The target is the ribonuclease P protein component of an unclassified Acidobacteriota bacterium, possibly a single domain: MDKLLRRSDFKRVYAGGAKVVGRYLVIFALAGDGEMRRLGITATRKIGGAVVRNRARRRIRELARSREALLEGWGGEIVVNVRRACAEVAWNALAEDFERCVKRARTAPRPPVS

The starting binder is a nanobody: QVQLQESGGGLVQAGGSLRLSCAASGRTSNLYMMAWFRQTPGKEREFVAAIFWNDDDTLYADSVKGRLTISRGNAKNTVSLQMNVLKPDDTAVYYCAALVIEDDPFDRYWGQGTQVTVSS

Computed backbone of the complex, before any changes:
Amino acid sequence: MDKLLRRSDFKRVYAGGAKVVGRYLVIFALAGDGEMRRLGITATRKIGGAVVRNRARRRIRELARSREALLEGWGGEIVVNVRRACAEVAWNALAEDFERCVKRARTAPRPPVS
Amino acid sequence: QVQLQESGGGLVQAGGSLRLSCAASGRTSNLYMMAWFRQTPGKEREFVAAIFWNDDDTLYADSVKGRLTISRGNAKNTVSLQMNVLKPDDTAVYYCAALVIEDDPFDRYWGQGTQVTVSS
């Protein structure tokens, strides 16, 4: 899954994307026209210091890579906002939460955004 | 924790104009974005326009670009949607939305909606 790099792309996803709330993360998903998929990760200072935030980002990047098959046939942009416990919760618990949220996000209503 | 109240809806002939307003109250110190969506019966809620609170940047749906303008209103924590050259296709319930990014989880709040009807 490619990286979401531009601030304007984050804004588009936050403005128009479907919001799915998980136990350890929140997903904003904005469906696109093709099968290109991009991922952005937001880890605010509320969840901890730099070490904690970087661990959370690494865990989400790994799940996005290893679980990408759940998005087969879907294209668009995803922003994952990590919650406080994302960095430290057991791997299997985080993975189940991520999988549940992704499955819901791909089926949620998707308003068009320019 | 954030309450949104829309106003300014009504009936207008095609080619006419309306101005919608939305006021945010409650825990508004950490607003990230305010936006307008619209919905016709039997369809999904459609994004119309957004304004970002810290830099006043704006986004528009392609279908409304050049005709609708989102801006800060005169009153504190208020946004307006100026709607010009209205078409029958613009008929919908218009909802105000707000995103508060510092809450955990990040919350999106909705108003009750205001009806806009454009007659031919």
């Amino acid at each position: 899954m490619d990286k979401l790099l531009r601030r304007s792309d984050f804004k588009r996803v936050y403005a128009g994307g479907a919001k799915v709330v998980g136990r350890y993360l929140v997903i904003f998903a904005l469906a696109g026209d093709g099968e290109m998929r991009r991922l952005g990760i937001t880890a605010t200072r509320k969840i901890g210091g730099a070490v904690v935030r970087n661990r959370a980002r690494r865990r989400i990047r790994e799940l996005a890579r290893s679980r990408e098959a759940l998005l087969e046939g879907w294209g668009g942009e995803i922003v994952v906002n990590v919650r406080r416990a994302c960095a430290e919760v057991a791997w299997n618990a985080l993975a189940e939460d991520f999988e549940r949220c992704v499955k819901r996000a791909r089926t949620a209503p998707r308003p068009p955004v320019s | 924790q954030v309450q949104l109240q829309e106003s300014g809806g009504g009936l207008v002939q095609a080619g006419g104009s309306l101005r919608l307003s939305c006021a945010a109250s409650g825990r508004t110190s950490n607003l990230y974005m305010m936006a307008w969506f619209r919905q016709t019966p039997g369809k999904e809620r459609e994004f119309v326009a957004a304004i970002f609170w810290n830099d006043d940047d704006t986004l528009y749906a392609d279908s409304v670009k050049g005709r609708l303008t989102i801006s800060r209103g005169n009153a504190k924590n208020t946004v307006s949607l100026q709607m010009n050259v209205l078409k029958p296709d613009d008929t919908a319930v218009y909802y105000c939305a707000a995103l508060v990014i510092e809450d955990d989880p990040f919350d999106r709040y909705w108003g009750q909606g205001t009806q806009v009807t454009v007659s031919s």

The site spans the target's helical residues K11, R12, Y14 and A15, strand residues K19, V26, F28 and N81, and nearby T44, K46, I47, R83 and R84. Each chain is numbered sequentially, without an antibody scheme. Nothing was assayed; all structures and effects on binding are model predictions. Each round alters the template, the best binder so far.

Q: How would you characterise the impact of I101T/R108Q on the bound state?

A: It is predicted to be strongly destabilised, with no reliable pose. In the template's CDR3, I101 packs against target Y14, and R108 hydrogen-bonds to the backbone of target Y14 and G17. Threonine offers less hydrophobic surface and glutamine lacks arginine's reach and charge, so either could be responsible. The template stays.

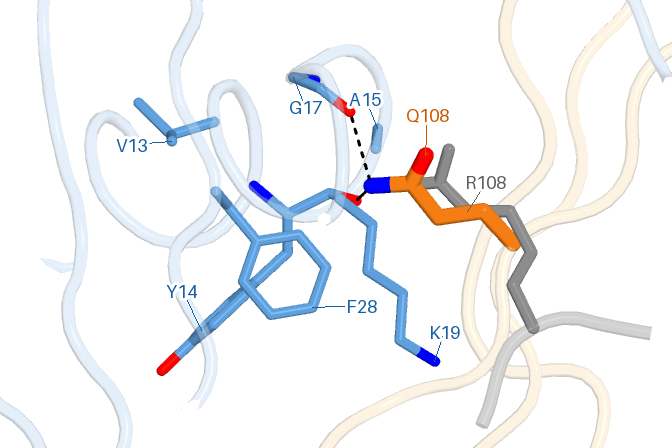
R108Q near target Y14 and G17, with the old side chain gray, the new one orange and target residues blue. Here and below, any dashes link polar atoms that lie close in one sampled model; the text counts only contacts that most of the models share.

Q: Is binding to the target worse or better with P105V?

A: Much better, by prediction. CDR3's P105 rests against target R83, whereas valine also reaches target V26 and N81. Beside it, binder D104 gains packing on target R83 and binder F106 a backbone hydrogen bond to target N81, although framework contacts with the target's tail lapse. A branched hydrophobe probably fills this patch better, and removing proline may let the loop settle. This becomes the template.

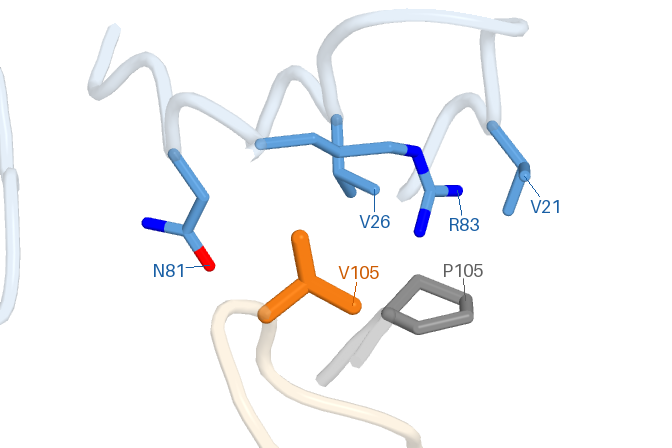
P105V beside target V26, N81 and R83.

Q: Does binding survive M33L/F52R/D55E/L99Q intact?

A: No, predicted binding weakens sharply and the pose is uncertain. In the template, CDR1's M33 touches target A15, CDR2's F52 and D55 hold target K11 by packing and a salt bridge, and CDR3's L99 lies against target Y14 and F28. Arginine beside lysine and glutamine against aromatic rings are plausible culprits, though neither is isolated. The template stays.

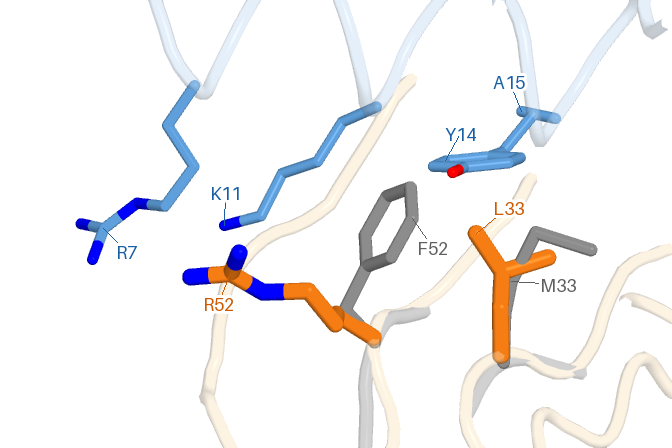
F52R/M33L near target K11 and A15, overlaid on the template's pose.

Q: What does F52W/L59S/D103W/R108Y do to the bound state?

A: The model strongly destabilises it and cannot place the binder confidently. CDR2's L59 packs on target K11 and R12, which serine may be too small to do. Tyrosine probably cannot copy R108's backbone bonds. Tryptophans add bulk at binder 52 and 103, where the aspartate only grazes target T44 and K46. The variant is dropped.

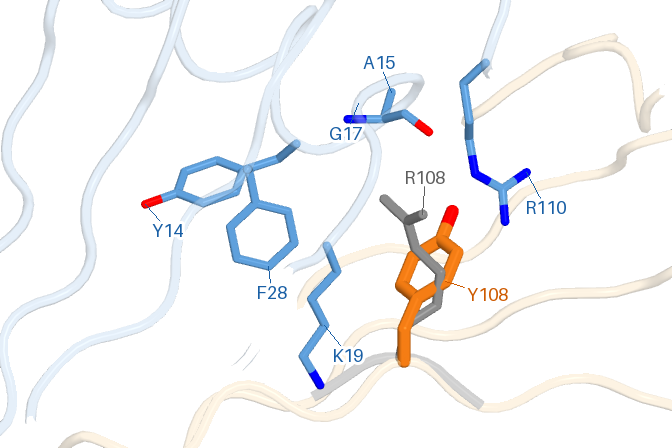
R108Y near target Y14 and G17, overlaid on the template's pose.

Q: Is binding worse or better with N30D/Y32E/D107L/R108K?

A: Far worse, the model predicts. In CDR1, D30 gains a salt bridge to target K46, but E32 gives up tyrosine's packing on target Y14. In CDR3, L107 loses the salt bridge to target K19, while K108 keeps the backbone bonds and adds others to target A15 and K19. The new contacts apparently fail to repay the losses, and the template stays.

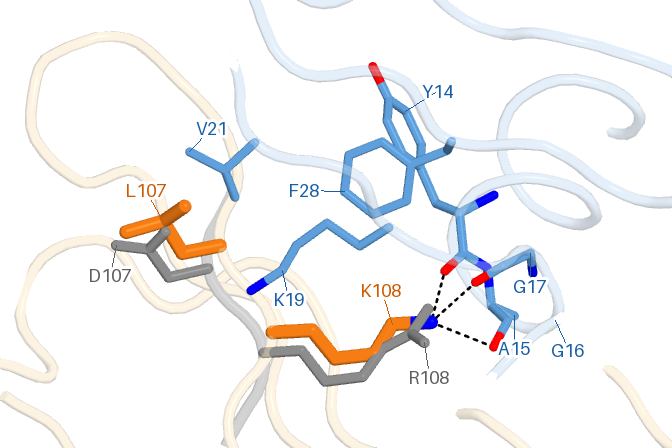
R108K/D107L beside target Y14, A15, G17 and K19.

Q: Does binding come through D55G/D104Y intact?

A: No, it is expected to weaken greatly, with no trustworthy pose. Glycine cannot form D55's salt bridge to target K11. Binder D104 packs on target I47 and R83 and hydrogen-bonds to the backbone of target R84, a niche that may not suit a large neutral ring. The template stays.

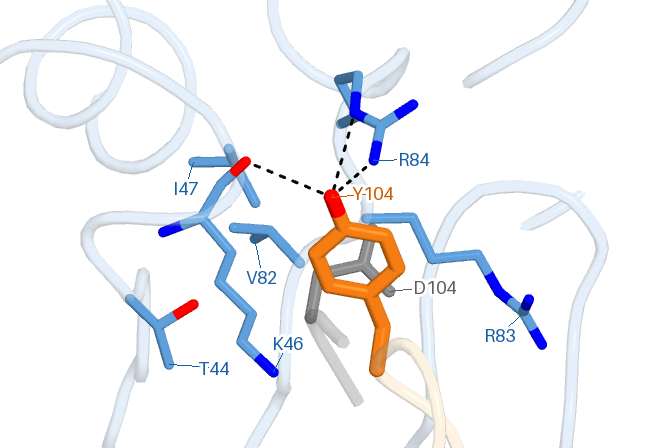
D104Y among target I47, R83 and R84.

Q: How would you describe the effect of D55Y/D107G on the bound state?

A: It is heavily destabilised in the model, and the pose is unresolved. The aspartates pair with target K11 and K19 respectively, so this round removes charge complementarity at separate spots. Glycine may also loosen CDR3. Neither substitution is kept.

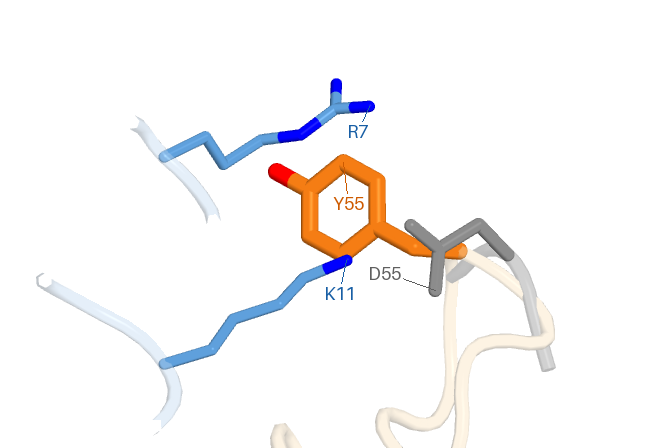
D55Y near target R7 and K11, overlaid on the template's pose.

Q: Is binding to the target worse or better with F52D/L99F/D104R/F106G?

A: Much worse as computed, without a dependable pose. Binder F106 shares target Y14 and F28 with L99; glycine removes its ring, while phenylalanine at 99 may crowd the patch. Aspartate forfeits F52's aromatic packing on target K11, and R104 brings positive charge toward target R83 and R84. Blame cannot be apportioned, and the template stays.

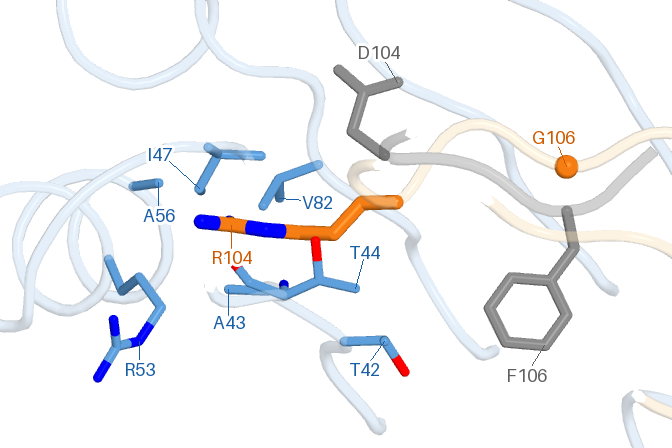
D104R/F106G near target T44, I47 and V82, overlaid on the template's pose.

Q: Does binding survive L99G intact?

A: No, predicted binding drops steeply. Glycine loses leucine's packing on target Y14 and F28, and binder V105 slips off target V26 and N81. Small gains elsewhere do not compensate. This lone substitution suggests that L99 both covers the aromatic patch and positions CDR3. Leucine stays.

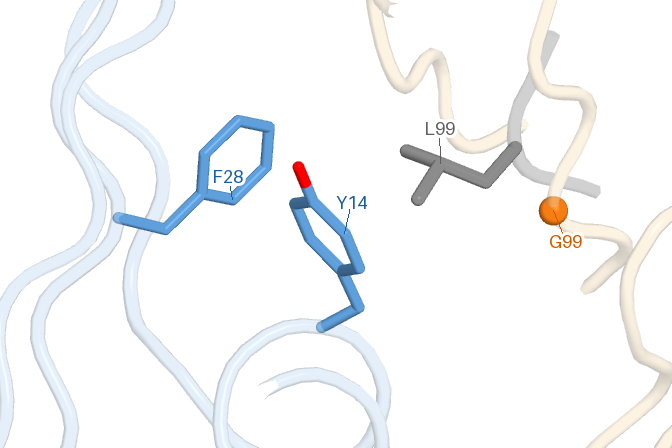
L99G opposite target Y14 and F28.

Q: How would you characterise the impact of Y32I/F52Y on the bound state?

A: It is essentially unaltered in the prediction. I32 loses contact with target Y14, while Y52 keeps the packing on target K11 and adds a hydrogen bond to its backbone. The effects may cancel, or both may be small. The template stays.

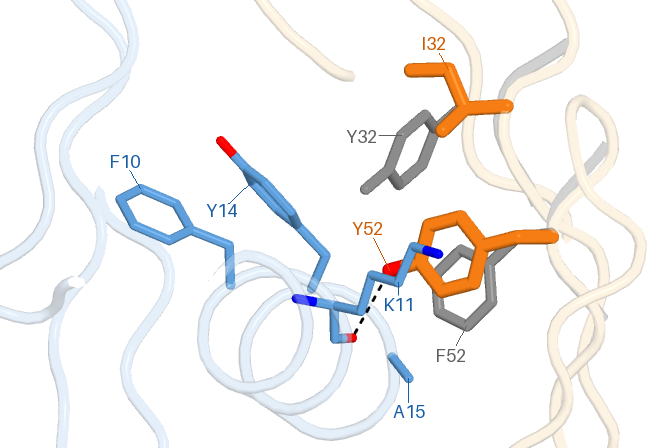
F52Y/Y32I beside target K11 and Y14.

Q: Is binding worse or better with L99G/I101L?

A: Far worse, according to the model. G99 again leaves target Y14 and F28 without their leucine partner. Binder I101 has no steady contact in this template, and L101 merely brushes target Y14. Since L99G alone is very costly, it probably explains the result. Neither is adopted.

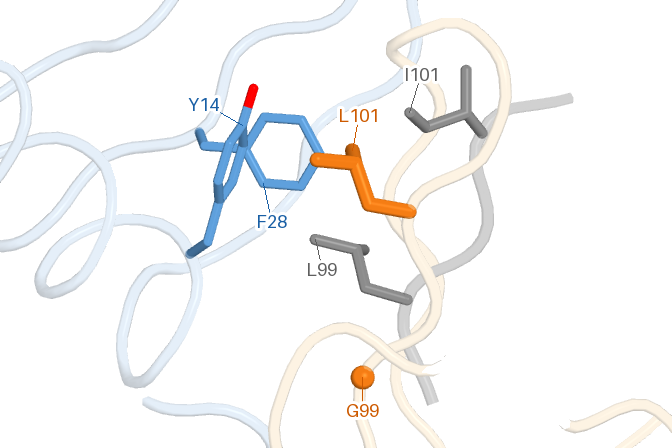
L99G/I101L opposite target Y14 and F28.

Q: Does binding hold up under N30D/L99A?

A: No, it is predicted to fall substantially, and no convincing pose emerges. Binder N30 has no steady contact to lose. Alanine, like glycine, is probably too short to replace L99 against target Y14 and F28, though D30 could contribute. The template stays.

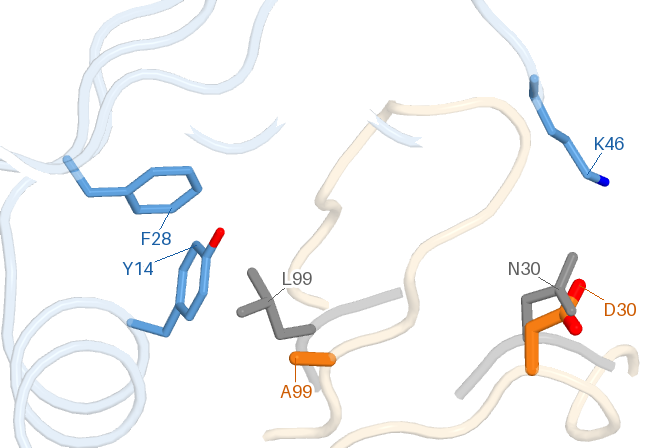
L99A/N30D near target Y14, F28 and K46.

Q: What is the impact of I101L/D107N on the bound state?

A: The model stabilises it. L101 packs on target T44, where isoleucine makes no steady contact, and N107 trades the salt bridge with target K19 for a hydrogen bond. A charge at binder 107 therefore seems dispensable, though the gain cannot be assigned to either substitution. Both enter the template.

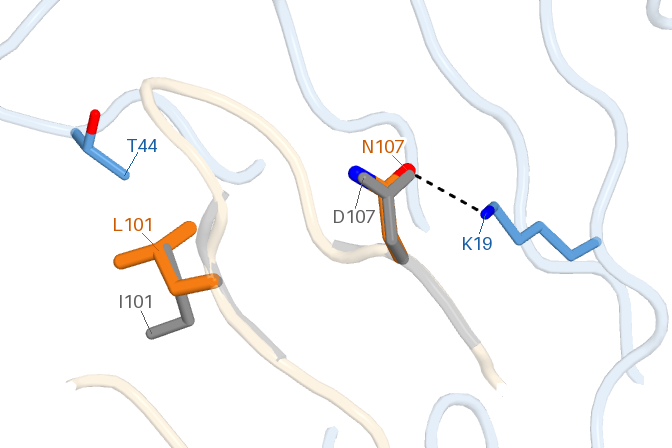
D107N/I101L beside target K19 and T44.

Q: Is binding to the target worse or better with F52L/D103I/N107K/R108L?

A: Much worse in the prediction, with the pose in doubt. Leucine cannot reproduce R108's side-chain hydrogen bonds, and K107 may repel target K19. Binder 52 also loses its ring beside target K11, and 103 its charge near target K46. The template stays.

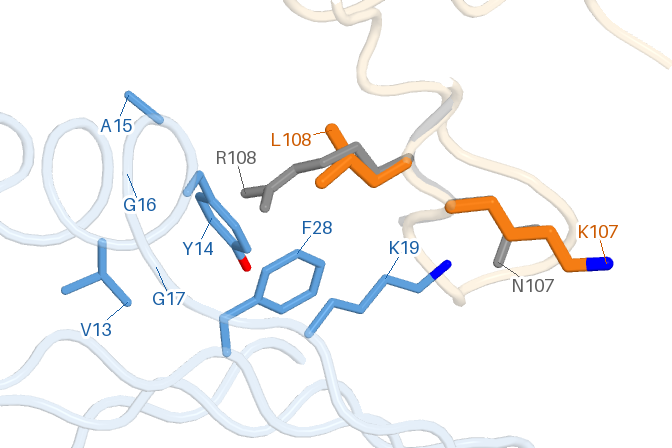
R108L/N107K near target Y14, G17 and K19, overlaid on the template's pose.

Q: Does binding survive S29D/M33L/D104E/F106Y intact?

A: Yes, and it is predicted to improve. The longer E104 keeps aspartate's contacts and adds packing and a salt bridge with target R84. L33 touches target Y14 as well as A15. Y106 preserves the packing on target Y14 and F28 and the backbone bond to target N81, while CDR1 position 29 still makes no steady contact. The credit cannot be divided, and all four join the template.

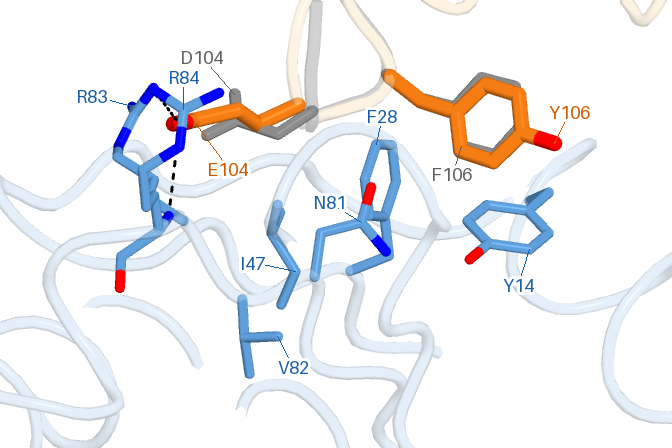
D104E/F106Y among target Y14, F28, N81, R83 and R84.

Q: How would you characterise the impact of A50L on the bound state?

A: It is greatly destabilised in the model, leaving no credible pose. CDR2's A50 only just reaches target A15. Leucine probably finds too little room there, or displaces neighbouring binder side chains. Alanine stays.

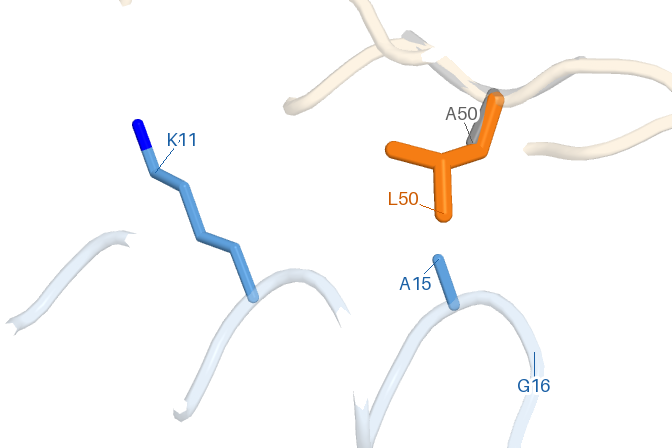
A50L near target K11, A15 and G16, overlaid on the template's pose.

The best design carries S29D/M33L/I101L/D104E/P105V/F106Y/D107N and is predicted to bind far better than the start, with a confidently modelled interface: QVQLQESGGGLVQAGGSLRLSCAASGRTDNLYLMAWFRQTPGKEREFVAAIFWNDDDTLYADSVKGRLTISRGNAKNTVSLQMNVLKPDDTAVYYCAALVLEDEVYNRYWGQGTQVTVSS

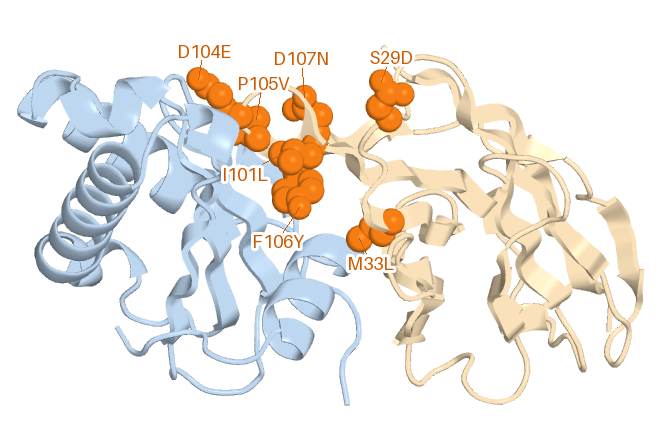
The final complex, with the target pale blue, the binder pale orange and side chains that differ from the start as orange spheres.

The predictions favor a hydrophobic centre with polar partners around it. Target Y14 and F28 are covered by leucine at binder 99 and an aromatic ring at 106, with L33 alongside, while valine at 105 fills the patch at target V26, N81 and R83. Positions 99 and 105, together with a small residue at 50, have the clearest support because each was changed alone.

Evidence for the rim comes from combined substitutions. It favors an acid at binder 104 facing target R84, leucine at 101 against target T44, and asparagine at 107 near target K19. A long basic side chain at 108 bonds to the backbone of target Y14 and G17. Target K11 is held by an aromatic ring at binder 52, aspartates at 55 and 57, and leucine at 59. The predictions argue against shrinking 99 or enlarging 50 and, less firmly, against stripping these polar partners or pointing positive charges at the target's lysines and arginines.